The target is a DUF167 domain-containing protein from a Thermoprotei archaeon, possibly a single domain of it: MRPESEKVLEKSLEETPRGTRVRIVVRCEKPVEKLVVEGGELVYLTPEPAIHGRANAALKKFLLKIGFPEHQVSIVHGTRSRVKVVEIKNAGKEQVLEKLLKSLKEISHNI

The starting binder is a nanobody (VHH): EVQLVESGGGLVQAGGSLRLSCVASGITISNNPMAWYRQPPGNERDWVATISSSRTWYADSVKGRFTVSRDNAKNTLYLQMNSLEPEDTATYYCWDSYNSIWGQGTLVTVSS

Predicted structure:
């Protein structure tokens, strides 16, 4: 039986002709930056305020840290919303799943 | 050329106090969420405290004993550590959330 986190990740990912899209809920003004699974959603927590693209910038930098090159990453929906869709170009669903799952498992080492 | 440099660590007896500093250069930290983390010997890095433009947060293990603050004029983050216990022994790191930059760390040793 797959862990709940892996099932949520699979549901949050959609492979497209250009790469993979990731649905992420962003929660601002949290004490620690991390990626978690809560309430059946993939959630990015950040200390950043919910103003003028700061959370978006933090999310993109976080994705770079876990291995997604900046030029491959864009927020394609929800730029002004807590629910965002990020596109990772030229990356398959399994590739993206592996990196996100590793980040979920390694949270204690980084944050 | 961006750096965070911690200082103020050292050897202190249990019950004592230390004030850690983290000086930023090449960036301005006054509006960035900033944090202190610590890594006990042989263990993983643990979150200690966070300060944002509007509020502070503390780990339960340090709440009431530690205070995070900053001085915008000096571009410096502080951690005031009171009532130190041997369990507080660790290398303490400063973290800039916005720029994703760690400091080099400063060692705090609390003797019983």

Residues are numbered sequentially along each chain, without an antibody numbering scheme. The target site includes loop residues Glu29 to Glu33, Pro47 to Pro49 and His109 to Ile111, along with helical residues Arg54, Ala57, Ala58, Lys61 and Lys65. All structures and outcomes here are computed predictions, untested by experiment.

Each design is compared with the baseline, the best design so far, and its edit carries forward only if it improves on that baseline.

W57E, in CDR2, underperforms the starting design in silico. Binder Trp57 lies against target Glu29, Lys30 and Pro31, and with glutamate there the complex cannot be modelled reliably. Losing the broad ring is a likely cause, and charge repulsion from Glu29 may add to it.

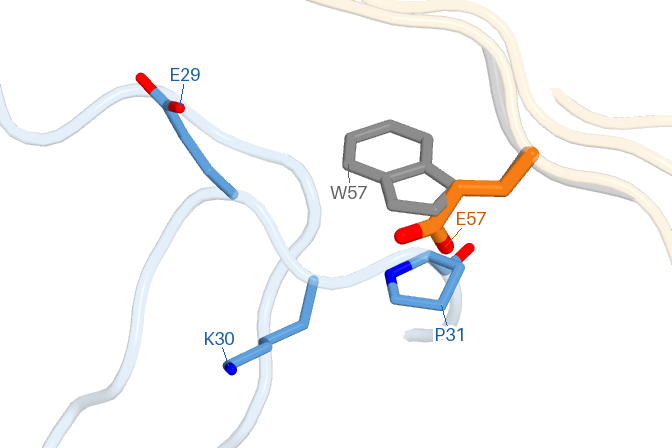
W57E is overlaid on the baseline pose, with the old side chain gray, the new one orange, and target Glu29, Lys30 and Pro31 blue. Here and below, any dashes link polar atoms that lie close in one sampled model; the discussion ignores those that don't recur across predictions.

T50M, also in CDR2, is predicted to diminish binding. Binder Thr50 rests against target Pro31 and hydrogen bonds to its backbone. Methionine is longer and has no hydroxyl, which may explain why this design finds no dependable binding position.

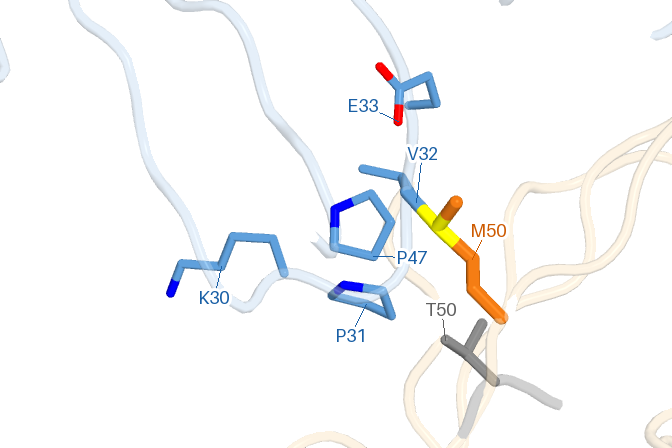
T50M is shown with target Lys30 to Glu33 and Pro47.

The CDR2 edit W57N underperforms in silico, leaving the binder's placement uncertain. Asparagine is neutral, so charge alone cannot explain both results at this position. More probably, neither small polar side chain replaces the ring that covers target Glu29 to Pro31.

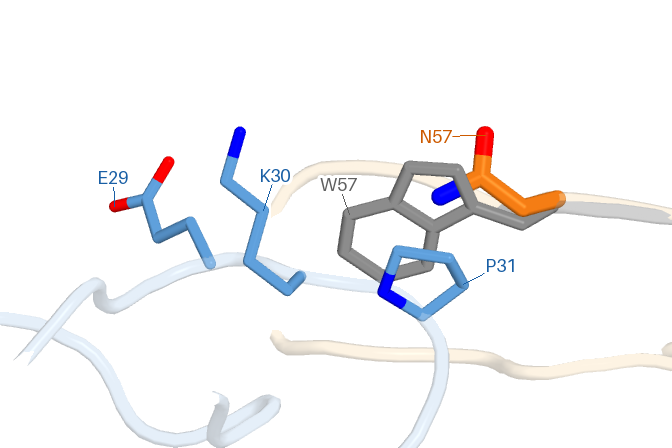
W57N is overlaid on the baseline pose beside target Glu29, Lys30 and Pro31.

In CDR1, P33R is predicted to diminish binding. Binder Pro33 fits against target Pro47 and Glu48. Arginine could in principle pair with that glutamate, but no convincing complex emerges, suggesting that a compact, rigid residue suits this space better.

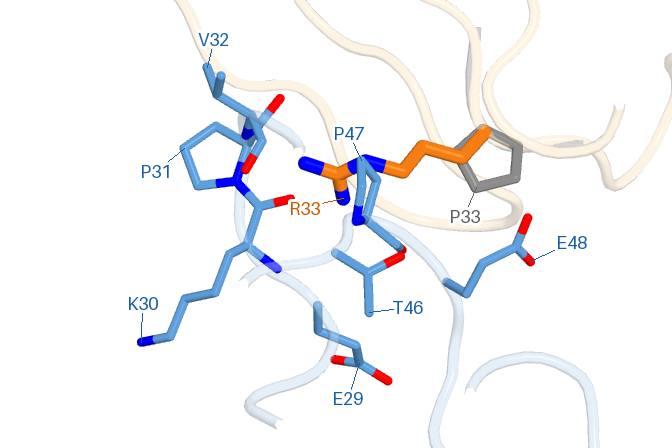
P33R is overlaid on the baseline pose near target Glu29 to Val32 and Thr46 to Glu48.

With T50P in CDR2, the design underperforms in silico and has no well-defined pose. Like methionine, proline removes the hydroxyl that can bond to the backbone of target Pro31. It may also distort the binder's own strand.

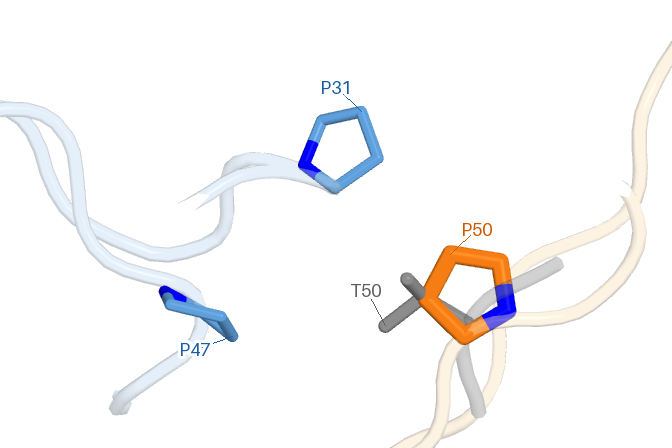
T50P appears with target Pro31 and Pro47.

S100E, in CDR3, is predicted to diminish binding. Binder Ser100 only grazes target Lys65. Glutamate might seem a natural partner for lysine, yet the modelled complex becomes unreliable, and so light a contact does not explain why.

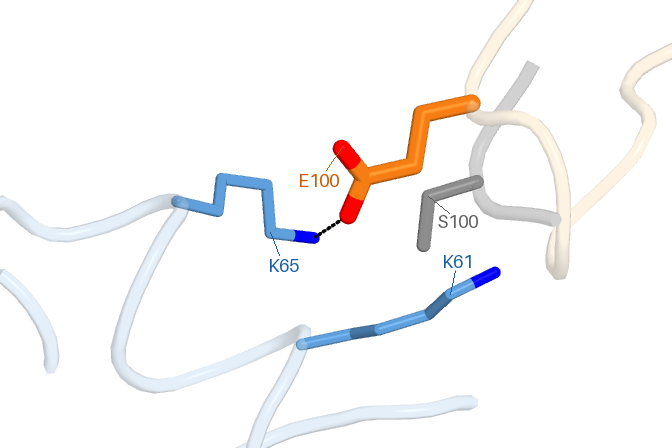
S100E is shown near target Lys61 and Lys65.

N32D, in CDR1, outperforms the starting design in silico and becomes the baseline. Binder Asn32 hydrogen bonds to target Arg54, whereas Asp32 keeps no consistent contact. The gains appear in CDR2: binder Ser52 now meets target Pro47 and bonds to its backbone, and binder Ser53 bonds to target Glu48. The benefit therefore seems indirect, perhaps through a shift in how the loops sit.

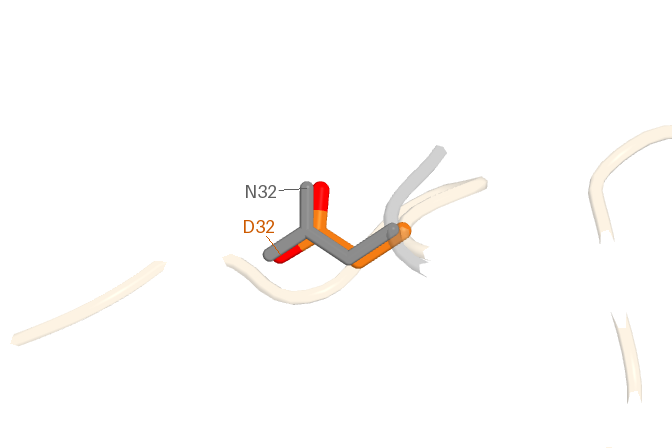
N32D is shown with the old binder laid onto the new pose and no target residue near enough to draw.

Y98W, in CDR3, is predicted to boost binding and is kept. Binder Tyr98 touches target Ala58 and Lys61, while tryptophan also reaches Glu48, Arg54 and Ala57. The larger ring plausibly covers more of the helix, where small alanines leave room.

Elsewhere, binder Tyr37 gains a hydrogen bond to the backbone of target Asn110, and binder Thr50 and Trp95 meet target Ile111. Binder Trp47 and Ser53 lose their packing against target Val32 and Arg54, respectively.

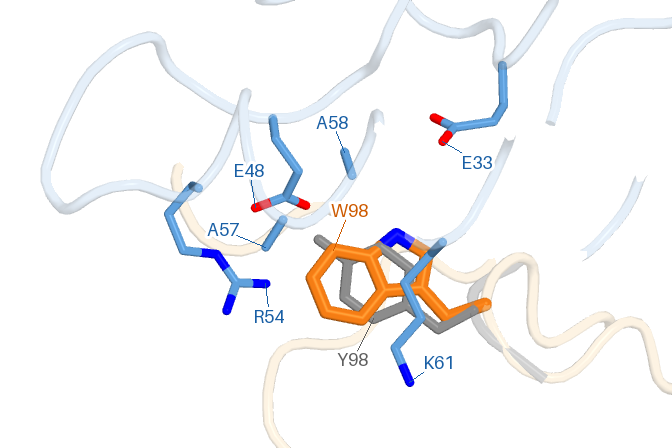
Y98W is shown among target Glu33, Glu48, Arg54, Ala57, Ala58 and Lys61.

Next door in CDR3, S97D underperforms in silico by a wide margin. Binder Ser97 hydrogen bonds to target Lys65 through both backbone and side chain, and touches target Ile111. Aspartate yields no trustworthy pose, possibly because target Glu33 lies nearby and repels it.

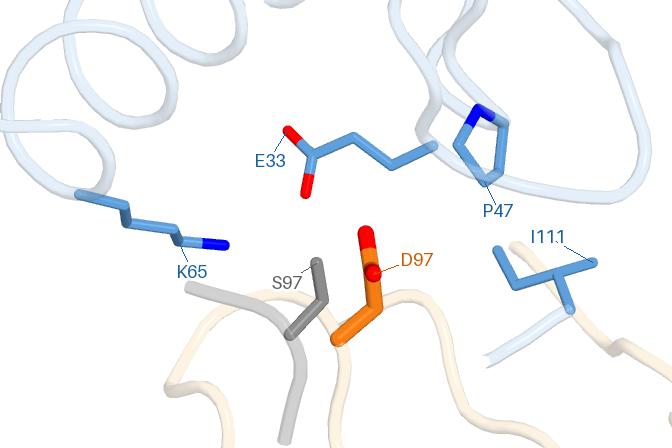
S97D appears with target Glu33, Pro47, Lys65 and Ile111.

S97E is predicted to diminish binding sharply. Binder Glu97 keeps the backbone bond to target Lys65 but sits against target Pro47 and Glu33, bringing two negative charges together. The binder also loses contacts with target Asn110 and Ile111, despite gains at Val32, Lys65 and His109. Repulsion from Glu33 would account for both acidic edits here.

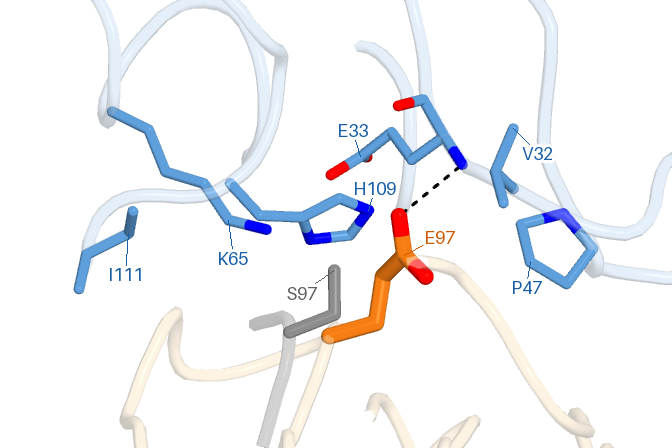
S97E is shown with target Val32, Glu33, Pro47, Lys65, His109 and Ile111.

The CDR2 edit S53V outperforms the baseline in silico and carries forward. Binder Ser53 hydrogen bonds to target Glu48 and Arg54, whereas valine nestles against Pro49 and Arg54. Exposed hydrogen bonds compete with water, so nonpolar contact with a proline ring and an arginine side chain may be worth more.

Binder Trp98 and Ser100 also gain hydrogen bonds to target Lys65, and binder Trp47 regains target Val32, while some contacts with target Asn110 and Ile111 disappear.

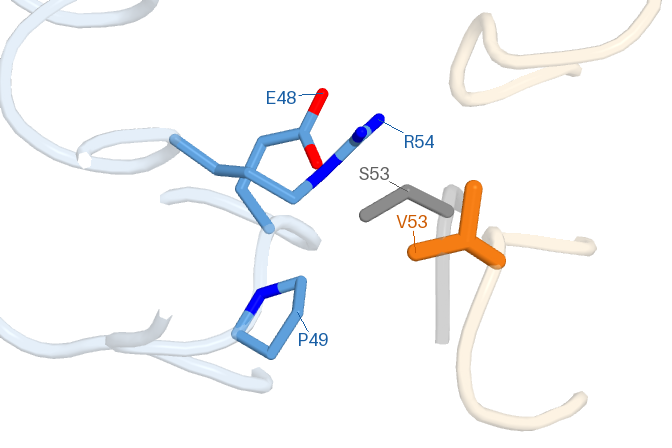
S53V is shown beside target Glu48, Pro49 and Arg54.

S97T, in CDR3, is predicted to boost binding and joins the baseline. Threonine preserves serine's backbone bond to target Lys65 and adds contact with target Glu33, while binder Trp95 and Trp102 pick up target His109. Its extra methyl group probably fills space beside Glu33 without the charge that aspartate and glutamate bring.

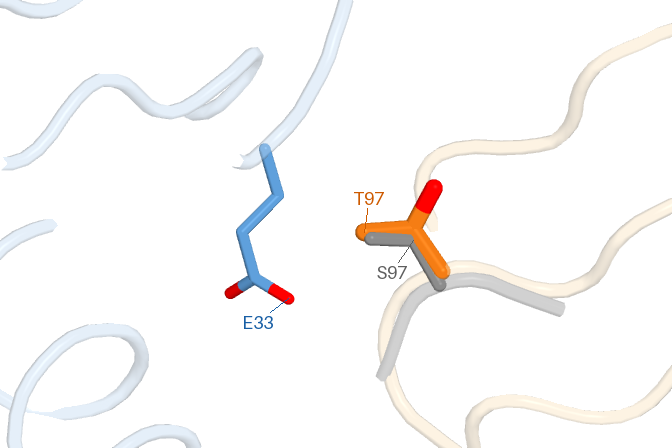
S97T appears next to target Glu33.

With S54D in CDR2, the design underperforms in silico. Binder Ser54 touches target Pro49, but aspartate gives this up and lies near the negatively charged target Glu29. Binder Ser52 also loses target Pro47. These costs apparently outweigh a new salt bridge from binder Arg55 to Glu29 and added contacts with target Ile111.

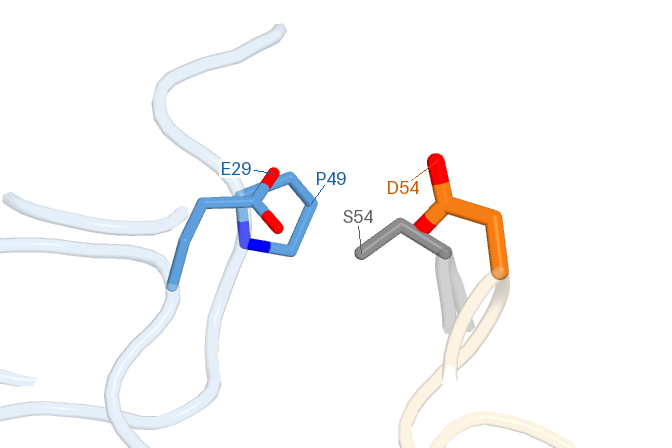
S54D is shown with target Glu29 and Pro49.

S52R, in the same loop, is predicted to diminish binding greatly. Binder Ser52 sits against target Pro47, and with arginine the binder cannot be placed with any certainty. The space is probably too tight for so long a side chain.

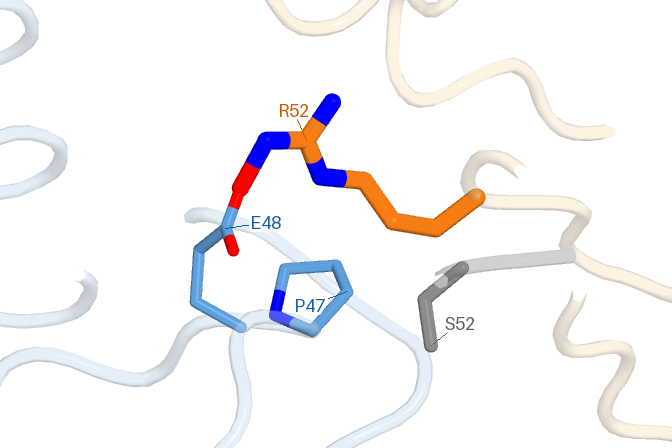
S52R is shown near target Pro47 and Glu48.

R55K, in CDR2, leaves predicted binding about the same, so the baseline stands. Binder Arg55 only brushes target Glu29, and lysine makes no lasting contact. Exchanging positive residues at the rim appears to matter little.

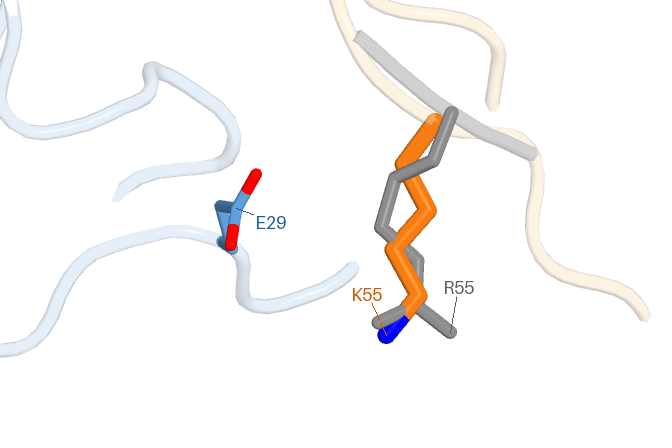
R55K appears with target Glu29.

W57F roughly matches the baseline in silico and is not adopted. Phenylalanine retains tryptophan's contacts with target Glu29, Lys30 and Pro31 but loses Pro47, which binder Thr50 now touches. Alongside the glutamate and asparagine results, this suggests that an aromatic face matters more here than its exact size.

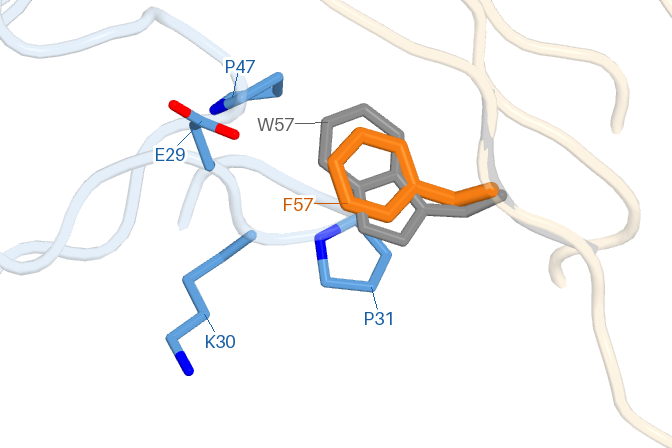
W57F is shown with target Glu29, Lys30, Pro31 and Pro47.

The CDR2 edit S52P underperforms severely in silico. Where binder Ser52 lies against target Pro47, proline gives no credible complex. Since proline is small, bulk is unlikely to be the only constraint here, and the loop may also depend on serine's hydroxyl or backbone geometry.

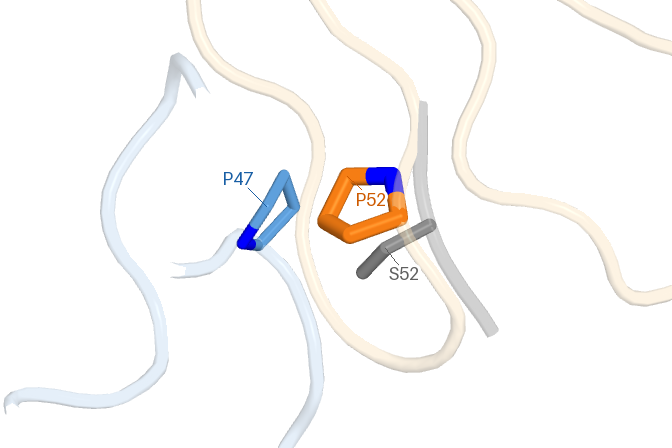
S52P is overlaid on the baseline pose beside target Pro47.

The best design overall carries N32D+S53V+S97T+Y98W. It far outperforms the starting nanobody in silico, and its interface is predicted with confidence.

Its sequence is: EVQLVESGGGLVQAGGSLRLSCVASGITISNDPMAWYRQPPGNERDWVATISVSRTWYADSVKGRFTVSRDNAKNTLYLQMNSLEPEDTATYYCWDTWNSIWGQGTLVTVSS

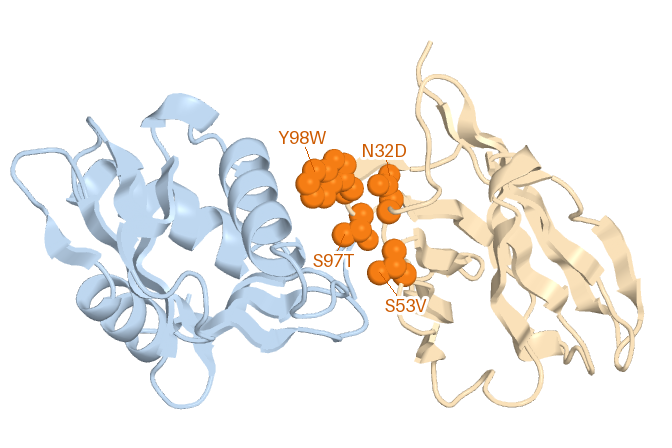
The whole final complex shows the target in pale blue and the binder in pale orange, with side chains that differ from the start as orange spheres.

Against this target, the predictions favor aromatic rings surrounded by compact side chains. Binder position 57 takes tryptophan or phenylalanine over target Glu29 to Pro31, and position 98 favors tryptophan against the target helix at Ala57 and Lys61. Binder Thr50 supplies a hydroxyl for the backbone of target Pro31, while binder Pro33, Ser52, Val53 and Ser54 fit along target Pro47 to Pro49. Neutral threonine suits binder position 97 beside target Glu33, and its backbone joins that of Trp98 and the Ser100 side chain in hydrogen bonding to target Lys65.

Binder Asp32 seems to help indirectly. Binder Tyr37, Trp47, Trp95 and Trp102 add aromatic contacts with the target's loops, though no edit tests them.

The predictions disfavor acidic residues at binder positions 54, 100 and especially 97, loss of the ring at 57 or the hydroxyl at 50, arginine at 33, and arginine or proline at 52. A nearby opposite charge on the target is, on its own, a poor reason to add a charged residue.